Biochemist: The target is UPF0102 protein DBX63_05305, from Clostridia: MNRRELGALGEALALRYMQERGFVLLAKNYRALRCEIDLVLRDGKTIVFAEVKTRAASSAYGLGREAVTAAKQRNIAKAAAAYLAAYSLYDACVRFDVLEVDAANNSVTHIPGAFTL

The starting minibinder is: MTAYEFFKEKIIPLAREYAKKMKDPEARRRAERLADLLEEQLSRPRREYGRASEEDFEELVAVFA

Here is the predicted structure of the unmutated complex.
Amino acid sequence: MNRRELGALGEALALRYMQERGFVLLAKNYRALRCEIDLVLRDGKTIVFAEVKTRAASSAYGLGREAVTAAKQRNIAKAAAAYLAAYSLYDACVRFDVLEVDAANNSVTHIPGAFTL
Amino acid sequence: MTAYEFFKEKIIPLAREYAKKMKDPEARRRAERLADLLEEQLSRPRREYGRASEEDFEELVAVFA
Repeated sequence: MNRRELGALGEALALRYMQERGFVLLAKNYRALRCEIDLVLRDGKTIVFAEVKTRAASSAYGLGREAVTAAKQRNIAKAAAAYLAAYSLYDACVRFDVLEVDAANNSVTHIPGAFTL
Repeated sequence: MTAYEFFKEKIIPLAREYAKKMKDPEARRRAERLADLLEEQLSRPRREYGRASEEDFEELVAVFA
């Protein structure tokens, strides 16, 4: 499975995981300002901007899946601002989540509020 | 945090810091206009927020495009 296919599988697993827990999908692979948000979801009055990080191989150290870099956080925040402005969601609550997908085990770990910018 | 707080505390300051770093005068002006636009939008009564969203979006796209 190549990286593109693995990423698509990871996003599908993450989305199913969240929908089963009552989150409503608002947008998938939302692109704005040359940045992309993997999932935009609603949890009550909160708009959740989620980054999906997928691993296929066993890595004893979990390197690379554990952190969203500061540069990526800023890019996600810019796209989130574009989303909120485009849909006039100024009264909503905003949260940035990470969904870690272990494709080998088809498991998802949800990290709510993973960063705040 | 609320979207209001997100714009006020994170996005507007980011746009102004971005403007300070721009060497291109036109890029600098666009970033400052975005920050001014967002501050003006946030000063409106909450019942009016939706009326300017398309304009805000297009300016946001232009600054960071």

All structures and effects here are computed, not measured by experiment.

Is the binder's tyrosine 4 to glutamine variant predicted to bind more strongly?

Structural biologist: Yes, more strongly, and it becomes the parent sequence. In the first helix, Tyr4 makes a backbone hydrogen bond with target Tyr90. Gln4 instead bonds to target Asp91, so a flexible amide may suit this polar loop.

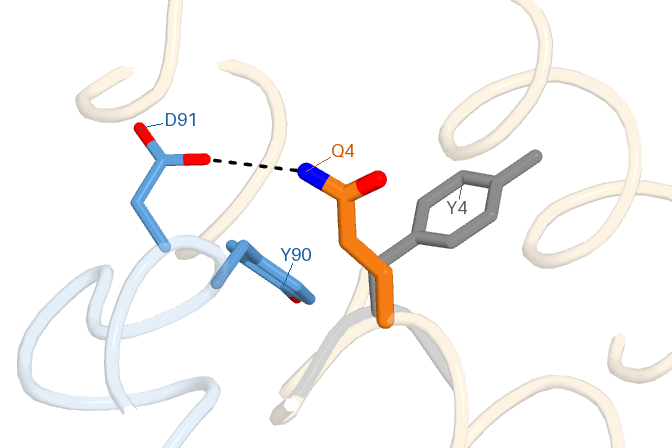
Tyrosine 4 to glutamine near target Tyr90 and Asp91, with the old side chain gray, the new one orange and target residues blue. In every panel, a dashed line is a polar contact in that particular model; only those that persist from model to model count as bonds in the text.

Biochemist: Does phenylalanine 7 to methionine leave predicted binding unchanged?

Structural biologist: No, it goes down. Both side chains touch target Ala81, Leu84 and Tyr90, but a rigid ring may fill that hydrophobic patch better than a flexible chain.

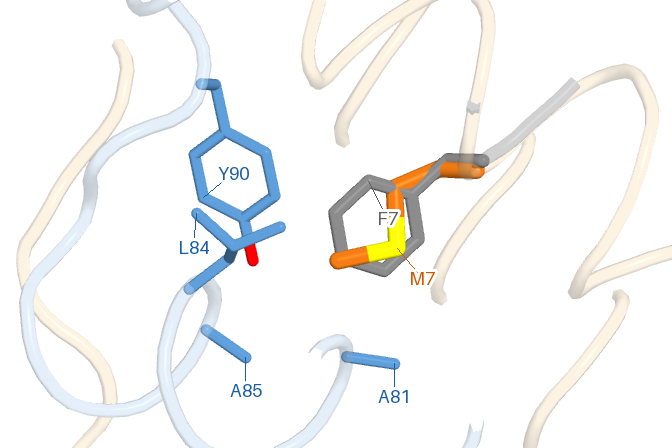
Phenylalanine 7 to methionine, with target Ala81, Leu84 and Tyr90.

Biochemist: Is modelled binding enhanced by lysine 10 to histidine?

Structural biologist: Yes, greatly, and the mutation is kept. His10 lies against target Leu117 as the lysine does, without its hydrogen bond to that residue's backbone. The binder also gains contacts: Met1 with target Phe96, Phe6 with Leu117, and Tyr18 with Lys78. The compact ring may let the first helix settle more snugly.

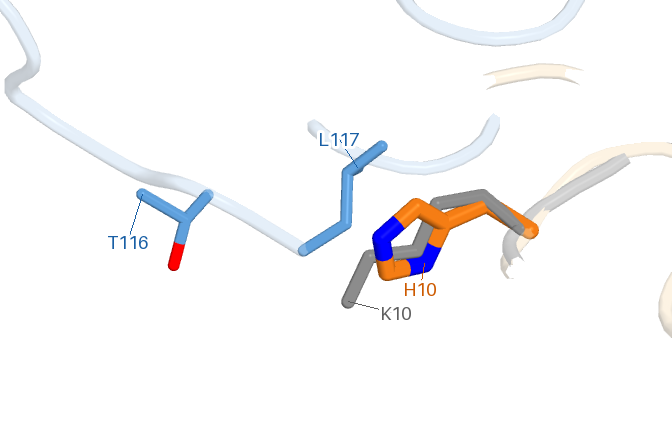
Lysine 10 to histidine, with target Thr116 and Leu117.

Biochemist: Is glutamate 54 to proline expected to make a stronger binder?

Structural biologist: No, it binds about as well, so the parent stays. In the third helix, Glu54 hydrogen-bonds to target Ser88, whereas proline only grazes Ser88 and Tyr90. That bond seems dispensable.

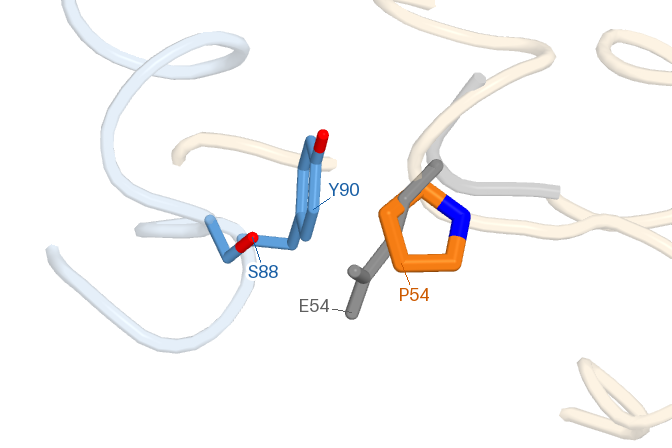
Glutamate 54 to proline, with target Ser88 and Tyr90.

Biochemist: Does arginine 46 to lysine leave computed binding unchanged?

Structural biologist: No, it drops sharply. From a binder loop, Arg46 rests against target Tyr90 and Asp91. Lysine keeps the charge and the Asp91 contact but lacks arginine's flat end and loses Tyr90, as does binder Phe57. Those losses alone may not explain the drop.

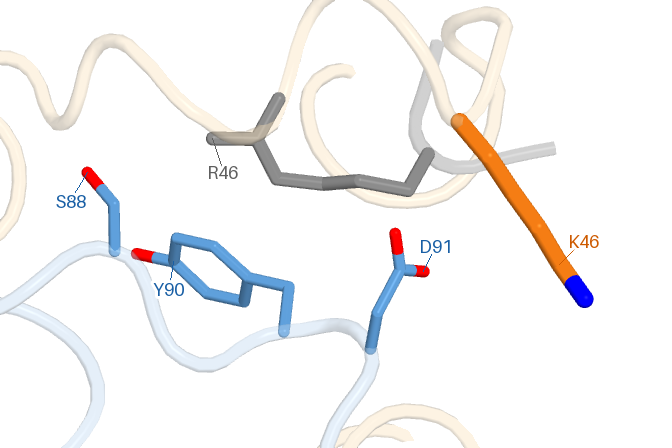
Arginine 46 to lysine, with target Tyr90 and Asp91.

Biochemist: Is predicted binding enhanced by methionine 1 to isoleucine?

Structural biologist: No, it is greatly diminished. The backbone hydrogen bond with target Val94 survives, but contact with Phe96 on that strand disappears. The shorter, branched isoleucine probably lacks methionine's reach.

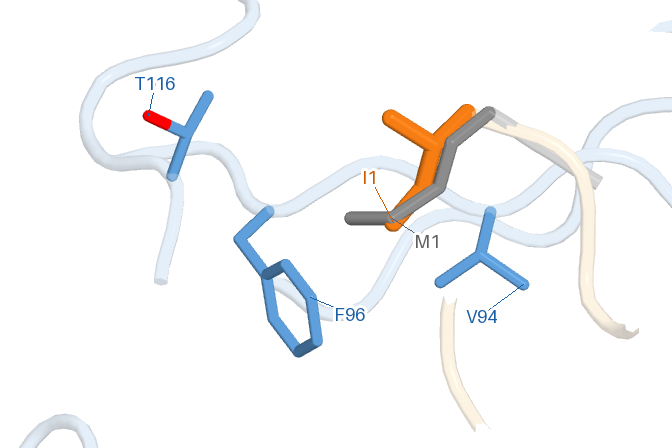
Methionine 1 to isoleucine, with target Val94 and Phe96.

Biochemist: Is the alanine 3 to glutamate variant a stronger binder in the model?

Structural biologist: No, about the same, so it isn't kept. Glu3 retains alanine's contact with target Tyr90 and backbone bond with Ala92. It also reaches Leu84 and Val94 and hydrogen-bonds to Ser88 and the Tyr90 backbone. The cost of partly burying a charge may cancel those gains.

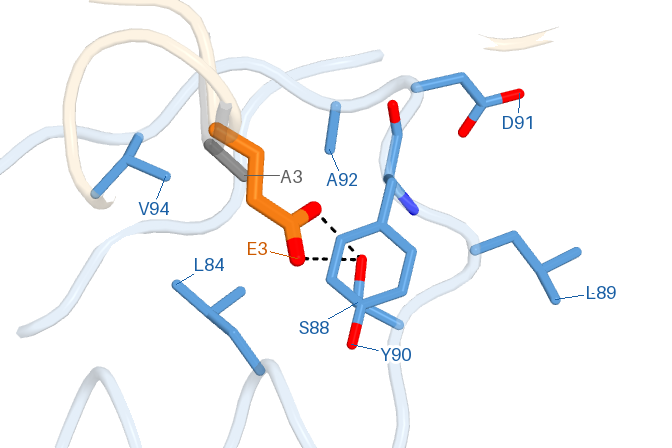
Alanine 3 to glutamate, with target Leu84, Ser88, Tyr90, Ala92 and Val94.

Biochemist: Together, do arginine 46 to lysine, glutamate 54 to proline and valine 61 to leucine leave predicted binding unchanged?

Structural biologist: Yes, essentially, and the parent stays. Lys46 only brushes target Asp91, Pro54 has no stable contact, and Leu61 keeps Ala81 and Ala82 but loses Leu33. The contacts don't explain why lysine is tolerated here when it is so costly alone.

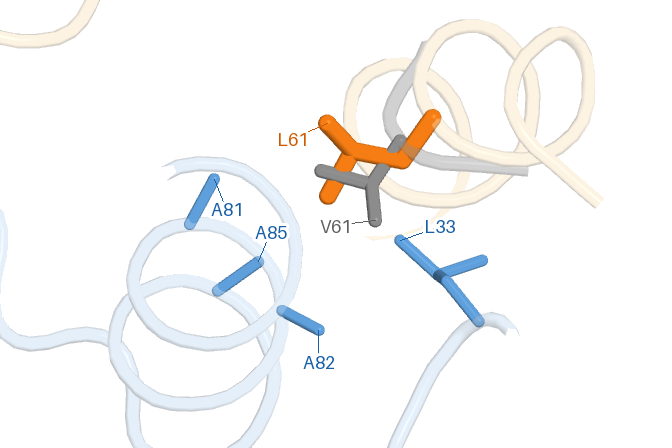
Valine 61 to leucine, with target Leu33, Ala81 and Ala82.

Biochemist: Is computed binding enhanced by phenylalanine 6 to glutamate?

Structural biologist: No, it is severely diminished, and no reliable binding arrangement emerges. Phe6 nestles among target Ala77, Ala80, Ala81, Leu84, Phe96 and Leu117. Such a nonpolar pocket presumably offers a carboxylate nothing in exchange for the water it sheds.

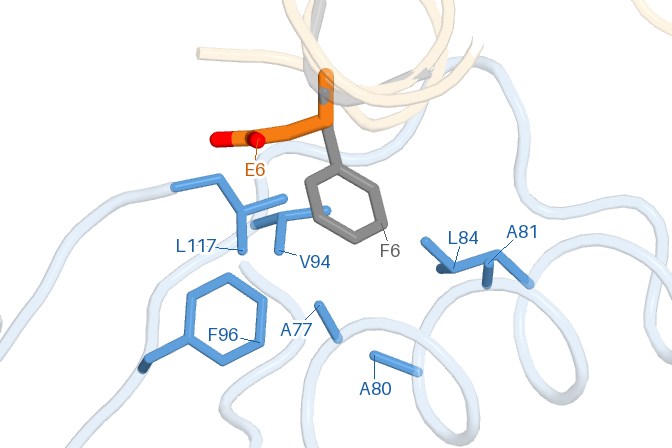
Phenylalanine 6 to glutamate, with target Ala77, Ala80, Ala81, Leu84, Phe96 and Leu117.

Biochemist: Is phenylalanine 64 to tyrosine predicted to strengthen binding?

Structural biologist: No, it is far weaker. Phe64, late in the third helix, touches target Leu33 and Lys78. Tyrosine keeps only Lys78, and the binder shifts on the target. The added hydroxyl may be too bulky or polar for this spot.

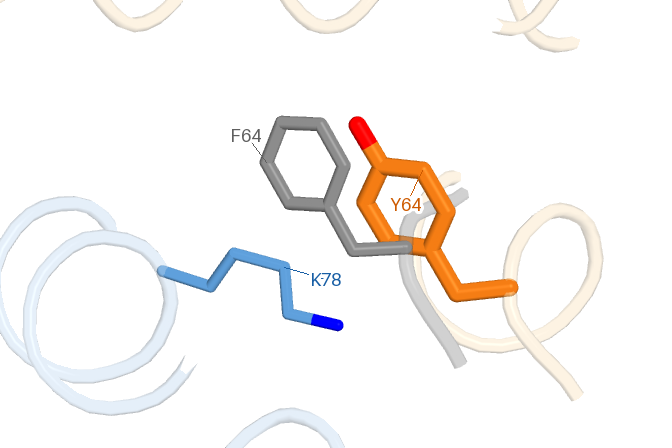
Phenylalanine 64 to tyrosine near target Lys78, with the old binder overlaid on the new pose.

Biochemist: Does combining tyrosine 49 to tryptophan, glutamate 58 to leucine and valine 61 to leucine leave modelled binding unchanged?

Structural biologist: No, it goes up, and all are carried forward. Trp49 still meets target Tyr90 and Leu58 still meets Ala85, while Leu61 keeps Ala81 but loses Leu33 and Ala82. A broader ring against tyrosine and a nonpolar partner for alanine could both help, but no single mutation can be credited.

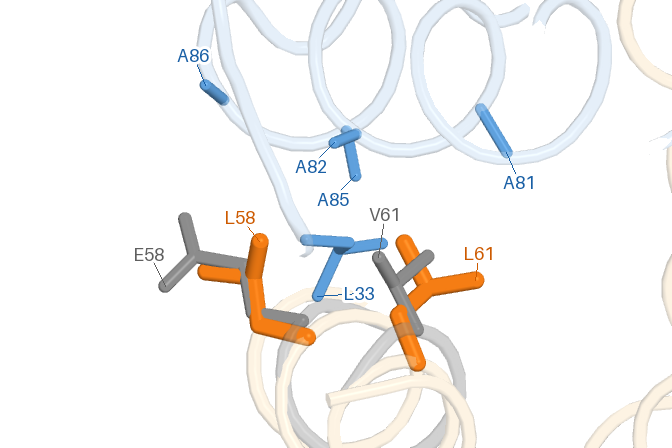
Valine 61 to leucine and glutamate 58 to leucine, with target Leu33, Ala81, Ala82 and Ala85.

Biochemist: Is predicted binding enhanced by phenylalanine 6 to histidine?

Structural biologist: No, greatly diminished. His6 touches target Ala77 and Phe96 and hydrogen-bonds to the Ala77 backbone, but loses Ala80, Ala81, Leu84 and Leu117. A smaller, polar ring apparently can't replace that hydrophobic packing.

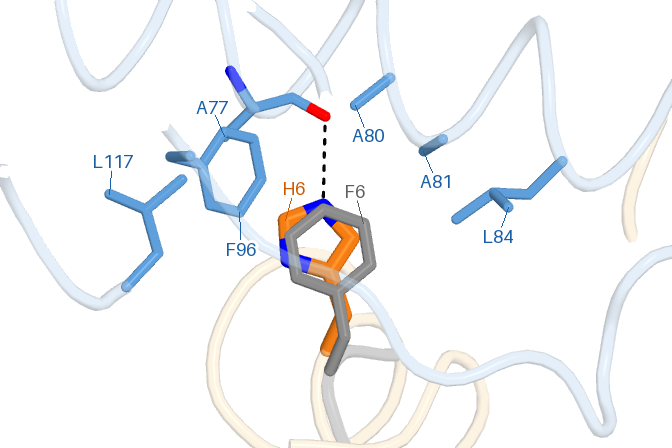
Phenylalanine 6 to histidine, with target Ala77, Leu84, Phe96 and Leu117.

Biochemist: Is the alanine 3 to phenylalanine variant expected to bind more strongly?

Structural biologist: No, about as well, so alanine stays. Phe3 keeps target Tyr90 and the Ala92 backbone bond and adds Leu84, but binder Phe7 loses Leu84 and Tyr90. The two rings may compete for one surface.

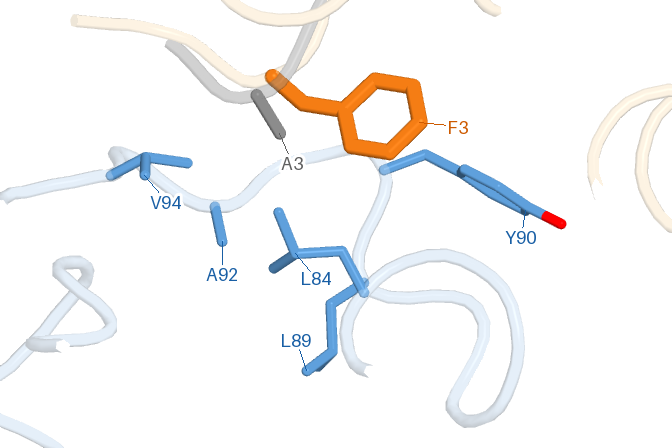
Alanine 3 to phenylalanine, with target Leu84, Tyr90 and Ala92.

Biochemist: Does glutamate 54 to glutamine leave computed binding unchanged?

Structural biologist: Yes, essentially, and it isn't kept. Gln54 still bonds to target Ser88, trading contact with Tyr90 for hydrogen bonds to the backbone of Ala85 and Ala86. As with proline, the side chain here seems to matter little.

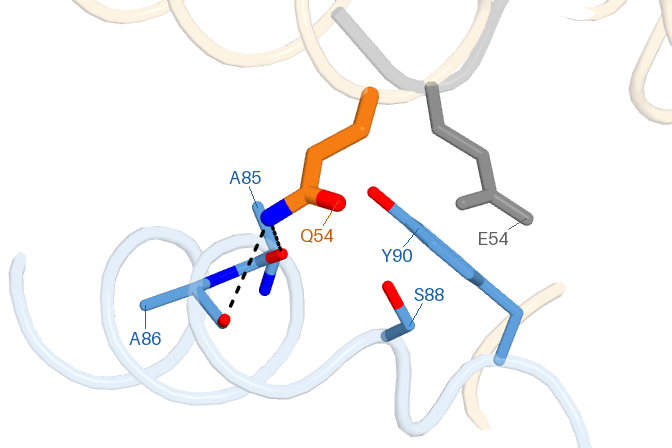
Glutamate 54 to glutamine, with target Ala85, Ala86, Ser88 and Tyr90.

Biochemist: Is modelled binding enhanced by glutamine 4 to tryptophan, phenylalanine 6 to tyrosine and histidine 10 to aspartate together?

Structural biologist: No, greatly diminished. Trp4 stays against target Tyr90, adding hydrogen bonds to its backbone and to Asp91, and Asp10 still touches Leu117. Tyr6 bonds to the Ala77 backbone but loses Ala80 and Leu117. Added polarity around the pocket is a plausible cause, though the effects can't be separated.

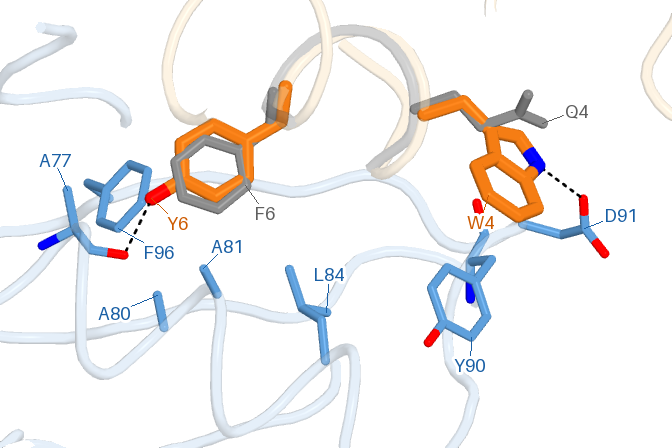
Phenylalanine 6 to tyrosine and glutamine 4 to tryptophan, with target Ala77, Tyr90, Asp91 and Phe96.

Biochemist: Do isoleucine 11 to phenylalanine, phenylalanine 57 to tryptophan and phenylalanine 64 to isoleucine make a stronger predicted binder?

Structural biologist: No, a far weaker one. Phe11 keeps target Ala81 but loses Ala77, and Trp57 stays on Tyr90. Ile64 retains Leu33 and Lys78, adding a hydrogen bond from its backbone to Lys78. The larger side chains may crowd the interface, but the contacts identify no culprit.

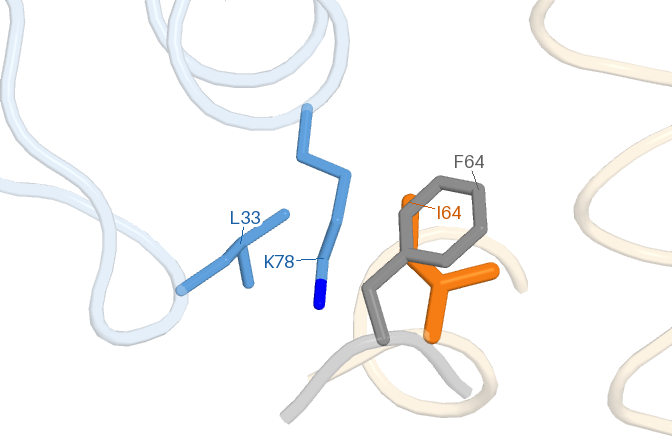
Phenylalanine 64 to isoleucine, with target Leu33 and Lys78.

Biochemist: Does leucine 61 to alanine leave predicted binding unchanged?

Structural biologist: No, it goes down. Leu61 rests on target Ala81, while Ala61 touches Ala82 instead. A lone methyl group probably covers too little of this alanine-rich helix.

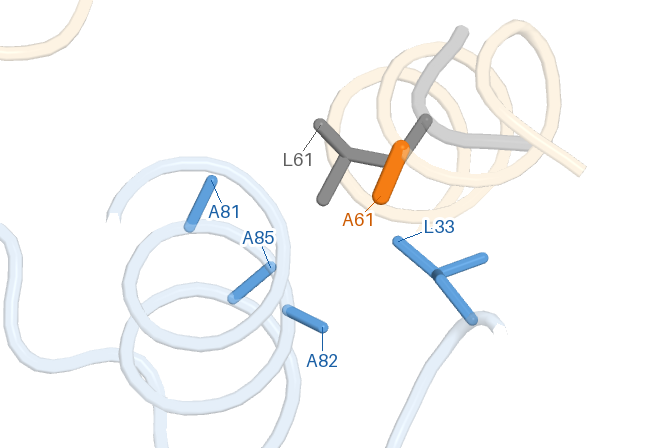
Leucine 61 to alanine, with target Ala81 and Ala82.

Biochemist: Is computed binding enhanced by glutamate 54 to proline, phenylalanine 57 to valine and phenylalanine 64 to leucine together?

Structural biologist: No, essentially unaltered, so the parent stays. Pro54 loses target Ser88 and Tyr90, and Val57 only skims Ala85 and Tyr90. Leu64 keeps Leu33 and Lys78, and its backbone bonds to Lys78. These positions seem able to take smaller nonpolar residues, at least in combination.

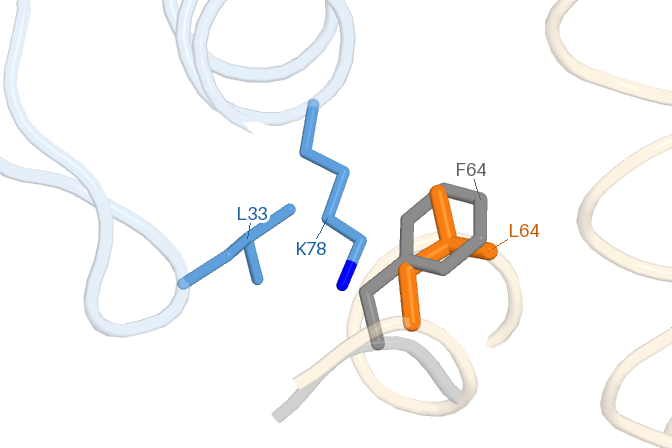
Phenylalanine 64 to leucine, with target Leu33 and Lys78.

Biochemist: Which design is best overall?

Structural biologist: The one carrying tyrosine 4 to glutamine, lysine 10 to histidine, tyrosine 49 to tryptophan, glutamate 58 to leucine and valine 61 to leucine. It has a confidently modelled interface and is predicted to bind far better than the start: MTAQEFFKEHIIPLAREYAKKMKDPEARRRAERLADLLEEQLSRPRREWGRASEEDFLELLAVFA

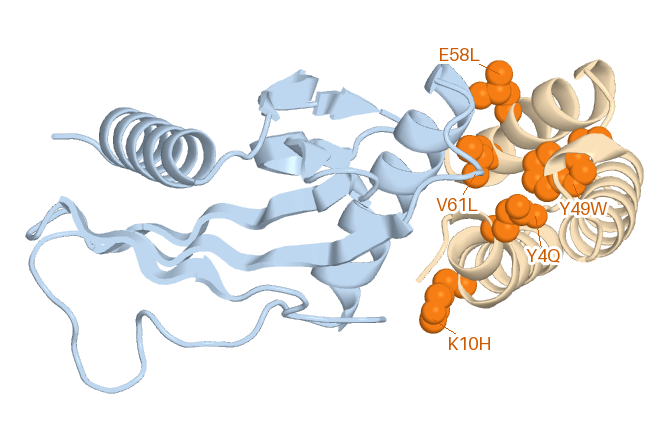
The final complex, with the target pale blue, the binder pale orange and side chains that differ from the start as orange spheres.

Biochemist: What does this target want from a binder?

Structural biologist: The predictions favor hydrophobic cover for its alanine-rich helix and the neighboring Phe96. In the binder, that means phenylalanine at 6 and 7, a long, flexible methionine at 1, and histidine rather than lysine at 10, beside target Leu117. Around target Tyr90 and Asp91, they favor glutamine at 4, arginine at 46 and an aromatic residue at 49. The third helix does best with leucines at 58 and 61 and a nonpolar residue such as phenylalanine at 64.

Binder positions 3 and 54 tolerate varied side chains, and extra hydrogen bonds there bring no predicted gain. The predictions argue against polar or charged residues at 6, isoleucine at 1, a lone swap to lysine at 46, alanine at 61 and tyrosine at 64.